The binder, an antibody Fv, covered a mostly helical surface of a Sel1 repeat family protein from Avibacterium paragallinarum, where acidic side chains surrounded a hydrophobic patch. All structures and binding effects described here were computed, and none was measured at the bench.

Target sequence: MVLLSFTVLGATPVFSQLNEDLIEQAILSGGEPLQQAFEAADRGEWHKAAKLFPPLAEQGNVGAQFMLAAMFNEGMGVKQDFQQATKWYAKAAEQGLAEAQFSLANAYHEGKGVKTR

Starting design: VH: DVQLQESGPSLVKPSQTLSLTCSVTGDSITSDDWSWIRKFPGNRLEYMGYVDYNGDAYYNPSLKSRISITRDTSKNQYYLDLNSVTTEDTATYYCANLPKDYWGQGTLVTVSA VL: DIVLTQSPATLSVTPGNSVSLSCRASQSVFIFLHWYQQKSHESPRLLIKYVYERPSGIPSRFRGRGRGTRFRLSINSVETEDFGMYFCQQSFRRKYTFGGGTKLEIK

Predicted complex (target, then binder):
């Protein structure tokens, strides 16, 4: 895929590369509690995941914020709630997580979990 | 402590059903998800599917019309049935639990007239 | 389906040198990407789980990086026991697939 070759001159690819190292370290900072949460999600144990991710997301872990947003967006282990999903996507997007930025943009495009005037 | 062992025929004729058994010792098959994976000549791996802790099966879409994965909890075994095989199904077949990194030794099944 | 494309297909290296293997996903799998090693006549072995985490017993010379759609496995100072096949595998939404593999061989 050559999509990245169409980005604005120098700014987005360079920023994304530097930001990727920081995002990686932020995710790793979650340690064993975050790994347990990922394992629960990976096994489809969504009610367990729903207990494990929120404290990590509240503490600022960008990986946990993204997962919690996805869980609210899809109703996995929690009742589906597009407003909560968008809230957590926004927090992860503010930390530079590209997946969250994409998901937040989709939410605005589709009018899910965002205010309309 | 957990061991997985594949068993079944090493030679199957085209159009027949390939049937394999995985015997699990050291853990109950009702406590986890259990997979079948195959390695083709040329070293490509293909994930075939799994049976979950409830006994429900999930399959690779490319195989969905031909594959069945079932289990027998009283024997602590789970099974692969692959229908209507062709020579392209010649591979080494593994039973596995991917999250825990448990693998059988693999069994080569040759599909040949 | 999520397709994992590994490159290069074959990588020749002299022991002691470092290498990097690529895995690209056709759609985002976030951090649900794992690396397996398979030596001749052996079953696959998990090297890296969730992009970054080495299971117990995996040497620190193996390191994973990436997220989303682009992933790399680095092997610093390749040792003779490292030659064999390397596969990436994704588990996103329990729709498991493997990459096509990279063969690491002695130069």
């Amino acid at each position: 895929m050559v999509l990245l070759s169409f980005t604005v001159l120098g700014a987005t690819p360079v920023f994304s590369q530097l930001n990727e190292d920081l995002i990686e370290q932020a995710i790793l900072s979650g340690g064993e509690p975050l790994q347990q949460a990922f394992e629960a999600a990976d096994r489809g144990e969504w009610h367990k995941a729903a207990k494990l991710f929120p404290p990590l997301a509240e503490q600022g872990n960008v990986g946990a914020q993204f997962m919690l947003a996805a869980m609210f967006n899809e109703g996995m282990g929690v009742k589906q709630d597009f407003q909560q999903a968008t809230k957590w996507y926004a927090k992860a997007a503010e930390q530079g997580l590209a997946e969250a930025q994409f998901s937040l943009a989709n939410a605005y495009h589709e009018g899910k979990g965002v205010k309309t005037r | 402590d957990v061991q997985l062992q594949e068993s079944g025929p090493s030679l199957v004729k085209p159009s027949q059903t390939l049937s394999l058994t995985c015997s699990v010792t050291g853990d109950s098959i009702t406590s986890d998800d259990w997979s079948w994976i195959r390695k083709f000549p040329g070293n490509r791996l293909e994930y075939m599917g799994y049976v979950d802790y409830n006994g429900d099966a999930y399959y690779n879409p490319s195989l969905k019309s031909r594959i069945s994965i079932t289990r027998d909890t009283s024997k602590n075994q789970y099974y692969l049935d692959l229908n209507s095989v062709t020579t392209e199904d010649t591979a080494t077949y593994y039973c596995a639990n991917l999250p825990k990194d448990y693998w059988g030794q693999g069994t080569l099944v040759t599909v040949s007239a | 389906d999520i397709v994992l494309t590994q490159s290069p297909a074959t990588l020749s290296v002299t022991p002691g040198n470092s290498v990097s293997l690529s895995c690209r996903a056709s759609q985002s799998v976030f951090i649900f990407l794992h690396w397996y090693q398979q030596k001749s006549h052996e079953s696959p072995r998990l090297l890296i789980k969730y992009v970054y985490e080495r299971p117990s017993g995996i040497p620190s010379r193996f390191r994973g990086r990436g997220r989303g759609t682009r992933f790399r496995l680095s092997i610093n100072s390749v040792e003779t026991e490292d030659f064999g096949m390397y596969f990436c595998q994704q588990s996103f939404r329990r729709k498991y697939t493997f990459g096509g593999g990279t063969k690491l061989e002695i130069k």

Numbering ran sequentially along each chain. Binder residues carry VH or VL, and unprefixed residues belong to the target. Each mutant was compared with the reference, the best design up to that point.

The first mutant combined Y to R at VL position 52 with R to K at VL position 93. With these swaps, binding was predicted to weaken. VL Y52, in CDR-L2, had rested against E24 and L28, while VL R93, in CDR-L3, had formed a salt bridge with E74. The mutant could not be placed reliably on the target, and neither swap could be blamed alone.

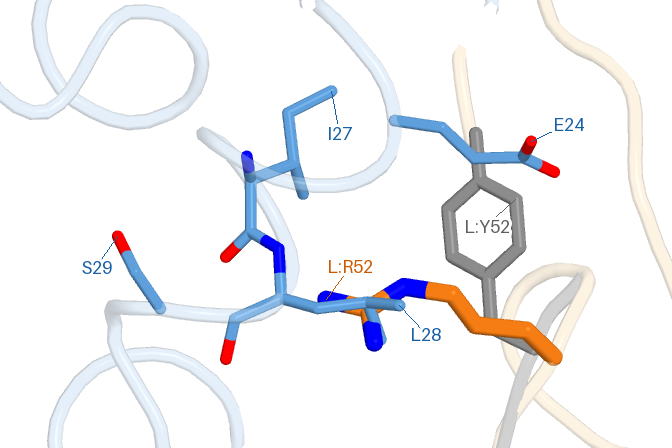
Y to R at VL position 52, overlaid on the reference pose near E24, I27 and L28, with the old side chain gray, the new one orange and target residues blue. Dashes in these pictures mark polar contacts in a single prediction; the text follows the consensus of the predictions, so the two can differ.

For F to L at VL position 30, the computed result was weaker binding. This CDR-L1 ring had lain against I27, F38, F66, M67 and L97, and with leucine no dependable pose emerged. The smaller side chain probably covered too little of that hydrophobic patch.

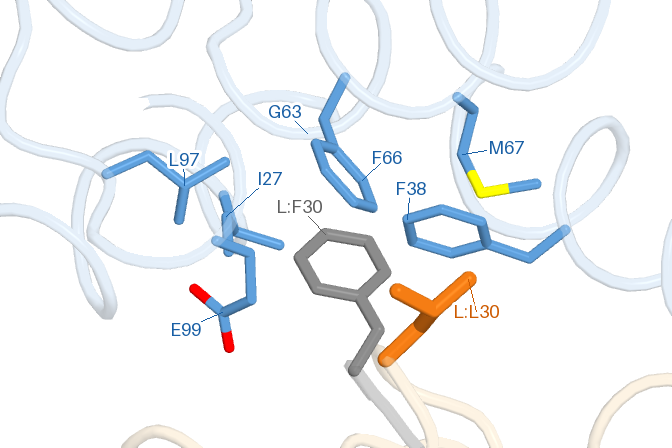
F to L at VL position 30, overlaid on the reference pose among I27, F38, F66, M67 and L97.

For the mutant with R to M at VL position 93, predicted affinity stayed about level. The salt bridge to E74 disappeared, and methionine settled against M76 instead. A hydrophobic contact apparently compensated for the ion pair. The reference was unchanged.

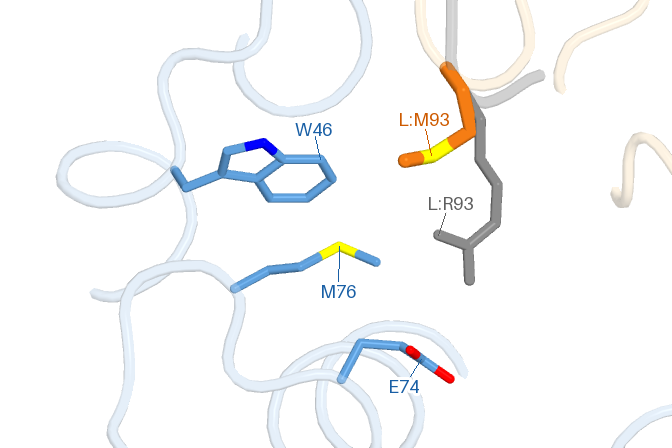
R to M at VL position 93, with W46, E74 and M76.

When D to T at VH position 52 and Y to S at VH position 53 were modeled together, the complex was stabilized. Neither CDR-H2 position held a persistent contact with the target before or after, so the contacts did not explain the gain. This mutant became the reference.

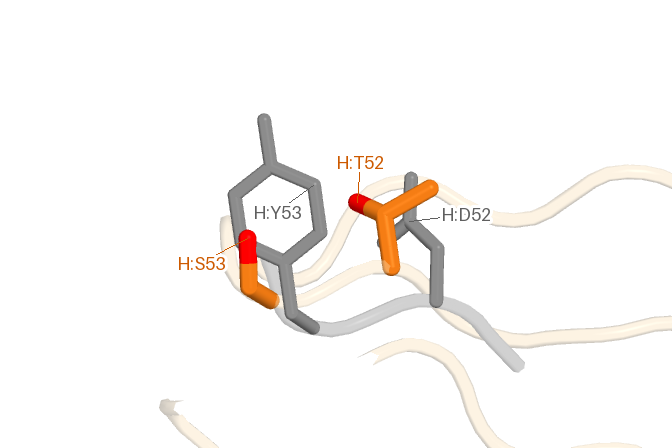
D to T at VH position 52 and Y to S at VH position 53, with no target residue near enough to draw.

Following K to A at VH position 100, the modeled complex was far less stable. The CDR-H3 lysine had sat near R43, another positive charge, so removing it might have relieved repulsion, yet the binding pose became uncertain. The lysine may have supported its own loop, although its target contacts offered no explanation.

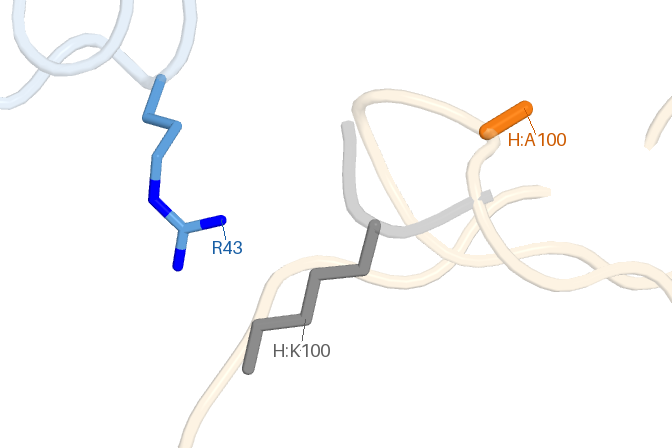
K to A at VH position 100, overlaid on the reference pose beside R43.

Together, F to Y at VL position 30 and F to L at VL position 32 appeared to leave predicted affinity higher. In the reference, VL F30 had touched F66, M67, L97 and E99. Tyrosine kept F66, reached A70 and E74, and hydrogen-bonded to N73 and E74. VL L32 retained the old ring's contacts with A41 and M67 and added W46.

The binder also shifted. VL I31 met M67, VL H34 hydrogen-bonded to D42, and VL Y50 traded its E39 contact and D42 hydrogen bond for a bond to the F38 backbone. VL K49 lost its salt bridge with E39. The credit could not be divided between the swaps, and both were carried forward.

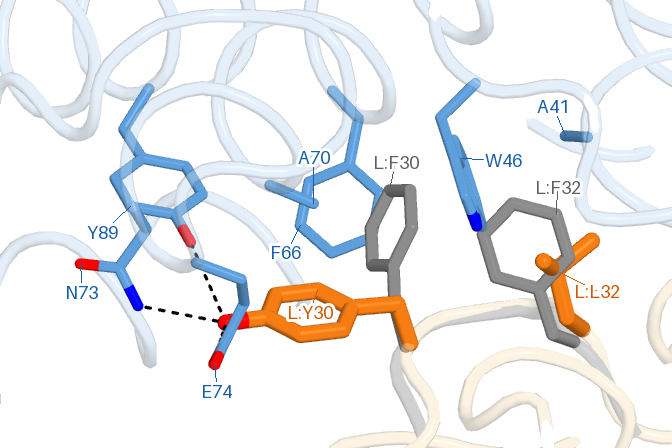
F to Y at VL position 30 and F to L at VL position 32, with the old binder overlaid on the new pose near A41, W46, F66, N73 and E74.

With Y to F at VL position 30 and R to Y at VL position 94, binding was predicted to weaken sharply. The first swap removed the hydroxyl available to N73 and E74, and the second replaced a CDR-L3 arginine that only grazed G44. No reliable pose was found, and the two effects could not be separated here.

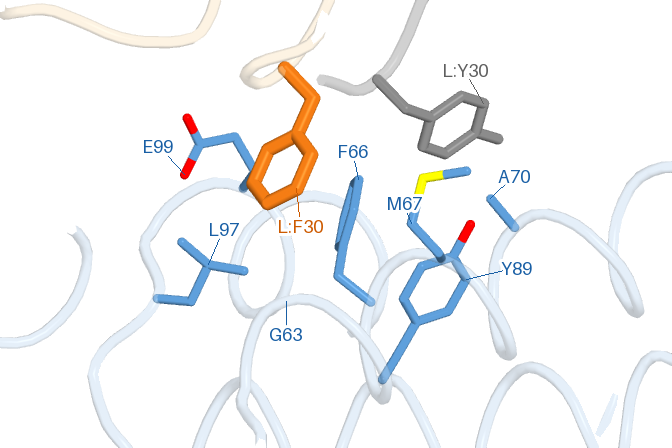
Y to F at VL position 30, with F66, M67, A70 and Y89.

For Y to F at VL position 30 alone, computed binding was much weaker. The pose was again unresolved, so losing the hydroxyl was enough without any change at VL position 94. Its hydrogen bonds to N73 and E74 had probably helped anchor the shifted binder.

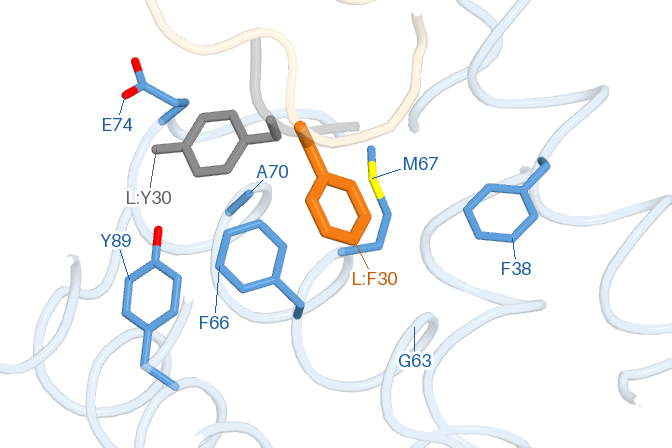
Y to F at VL position 30, with F66, M67, A70 and E74.

For the mutant with R to S at VL position 93, predicted affinity fell steeply. The arginine had paired with E74, and serine left no trustworthy pose. Since methionine had been tolerated in an earlier reference, the likely problem was that serine was too short to offer either a salt bridge or substitute packing.

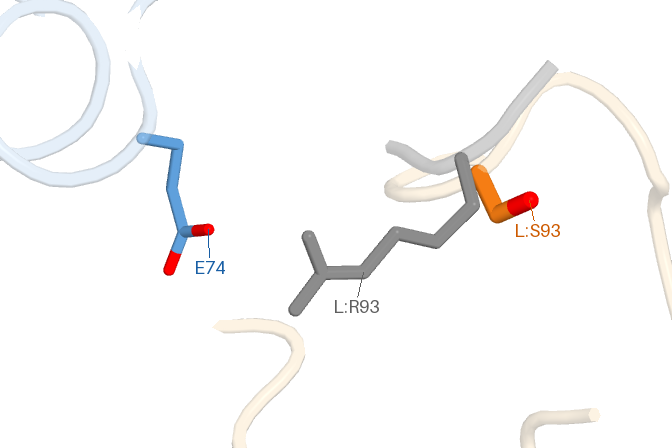
R to S at VL position 93, overlaid on the reference pose beside E74.

When E to R at VL position 53 was modeled, the complex was stabilized. The CDR-L2 glutamate had touched I27, whereas arginine lay against both I27 and L28. VL Y50 also reached I27, while VL R63 lost a salt bridge with D21. The longer side chain plausibly packed better, and its positive charge may have suited this acidic surface. The swap joined the reference.

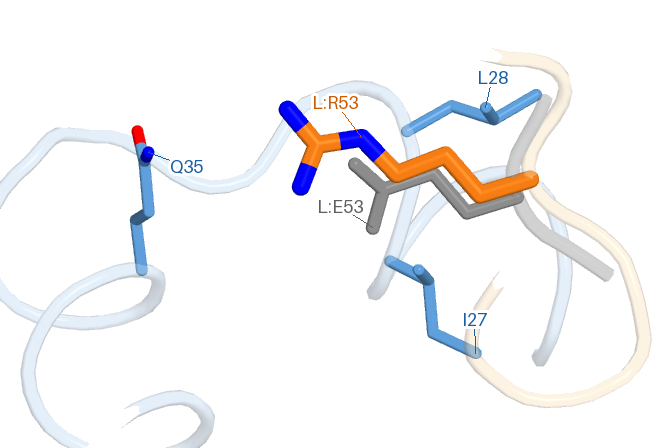
E to R at VL position 53, with I27, L28 and Q35.

Following Y to H at VL position 30 and R to Y at VL position 53, the modeled complex was much less stable. VL Y30 had contacted F66 and A70 and hydrogen-bonded to E74, and VL R53 had covered I27 and L28. Both sites were disturbed at once and the pose was uncertain, so neither replacement could be judged alone.

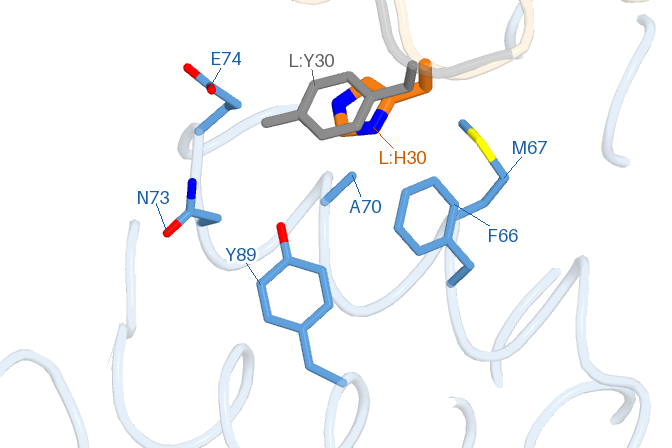
Y to H at VL position 30, overlaid on the reference pose near F66, A70, N73 and E74.

Y to L at VL position 52 with R to D at VL position 53 seemed to leave predicted affinity far lower. The old side chains had lined I23, I27 and L28, and the mutant found no convincing placement. A short, negative aspartate may have fitted poorly near the target's acidic residues, but the lost aromatic ring could also have mattered.

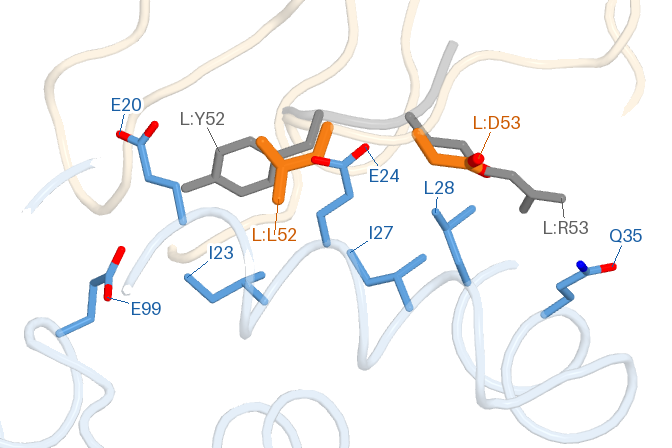
Y to L at VL position 52 and R to D at VL position 53, with E20, I23, E24, I27 and L28.

With Y to D at VH position 50, binding was predicted to improve. The CDR-H2 tyrosine had only brushed R43, and aspartate made no lasting target contact. Longer-range attraction to R43 was possible, but the contacts did not account for the result. This mutant became the reference.

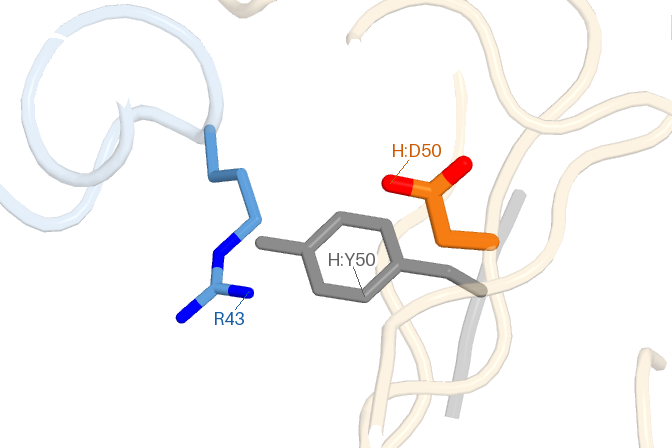
Y to D at VH position 50, with R43.

For Y to N at VL position 30, computed binding was essentially unaltered. Asparagine gave up A70, N73 and E74, but hydrogen-bonded to the F66 backbone and touched F66 and M67. Elsewhere, VL Y50 moved from I27 to D42, VL Y52 met E24 and VL R63 regained D21, while VH P99 left D42 and VL I31 left M67. A different polar anchor apparently made up for the lost ring. The reference kept tyrosine.

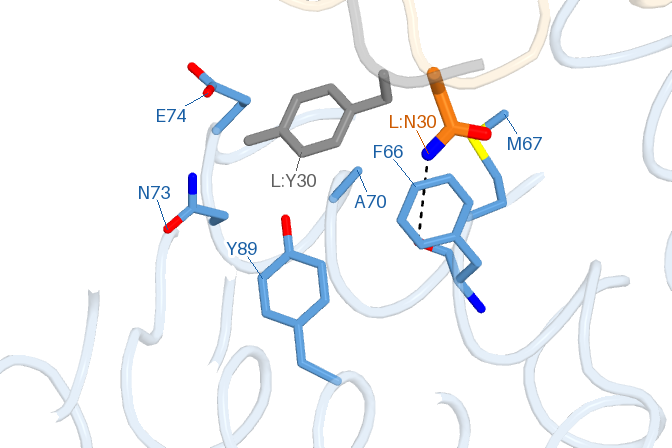
Y to N at VL position 30, with F66, M67, A70, N73 and E74.

For Y to F at VL position 30, now in this later reference, predicted affinity fell. The ring still lay against F66, A70 and E74, but the hydrogen bonds to N73 and E74 were gone. VL Y52 moved from E20 to E24, VL Y50 left I27, and VH P99 left D42. With the ring's packing preserved, the loss again pointed to the hydroxyl, and the swap was dropped.

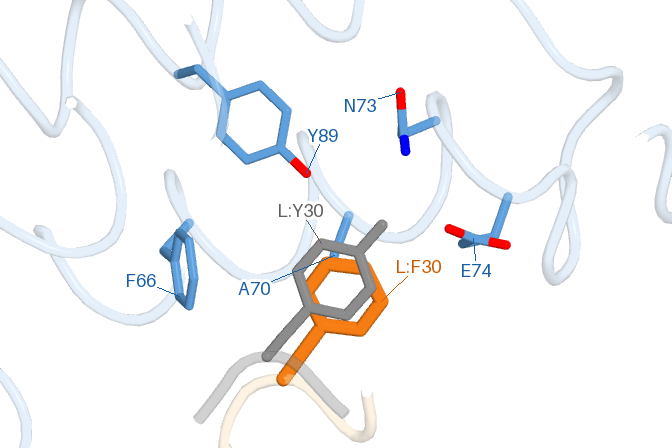
Y to F at VL position 30, with F66, A70, N73 and E74.

The best design overall carried VH D50, T52 and S53 with VL Y30, L32 and R53. It was predicted to bind far better than the start, with a confidently modeled interface.

Final design: VH: DVQLQESGPSLVKPSQTLSLTCSVTGDSITSDDWSWIRKFPGNRLEYMGDVTSNGDAYYNPSLKSRISITRDTSKNQYYLDLNSVTTEDTATYYCANLPKDYWGQGTLVTVSA VL: DIVLTQSPATLSVTPGNSVSLSCRASQSVYILLHWYQQKSHESPRLLIKYVYRRPSGIPSRFRGRGRGTRFRLSINSVETEDFGMYFCQQSFRRKYTFGGGTKLEIK

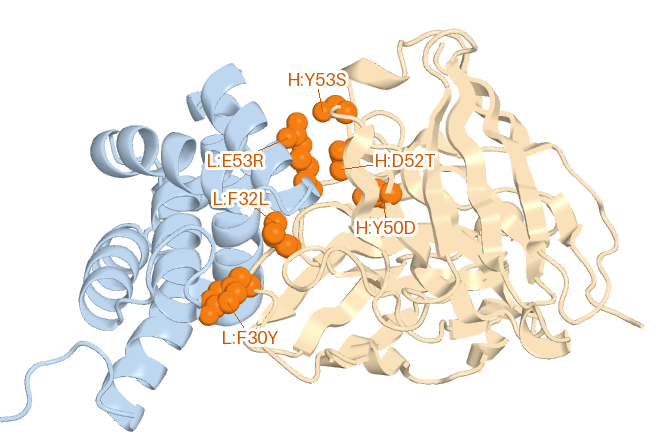
The whole final complex, with the target pale blue, the binder pale orange and side chains that differ from the start as orange spheres.

The predictions favored an interface carried mainly by VL. At VL position 30, they favored a side chain that both packed on F66 and made a hydrogen bond, either tyrosine or, about equally, asparagine. Hydrophobic VL I31, L32, Y50 and F92 covered I27, F38, W46, M67 and M76. VL position 93 suited a long side chain, with arginine reaching E74 or methionine reaching M76. Arginine was preferred at VL position 53, although its contacts did not persist in the final model.

Around that core, VL K49 paired with D42, VL R63 and R65 with E20, and VH D32 with R43, while VL Y52 hydrogen-bonded to E99. The gains in CDR-H2 came without steady target contacts. The predictions argued against leucine at VL position 30, phenylalanine there once VL L32 was present, serine at VL position 93, alanine at VH position 100, and leucine with aspartate at VL positions 52 and 53.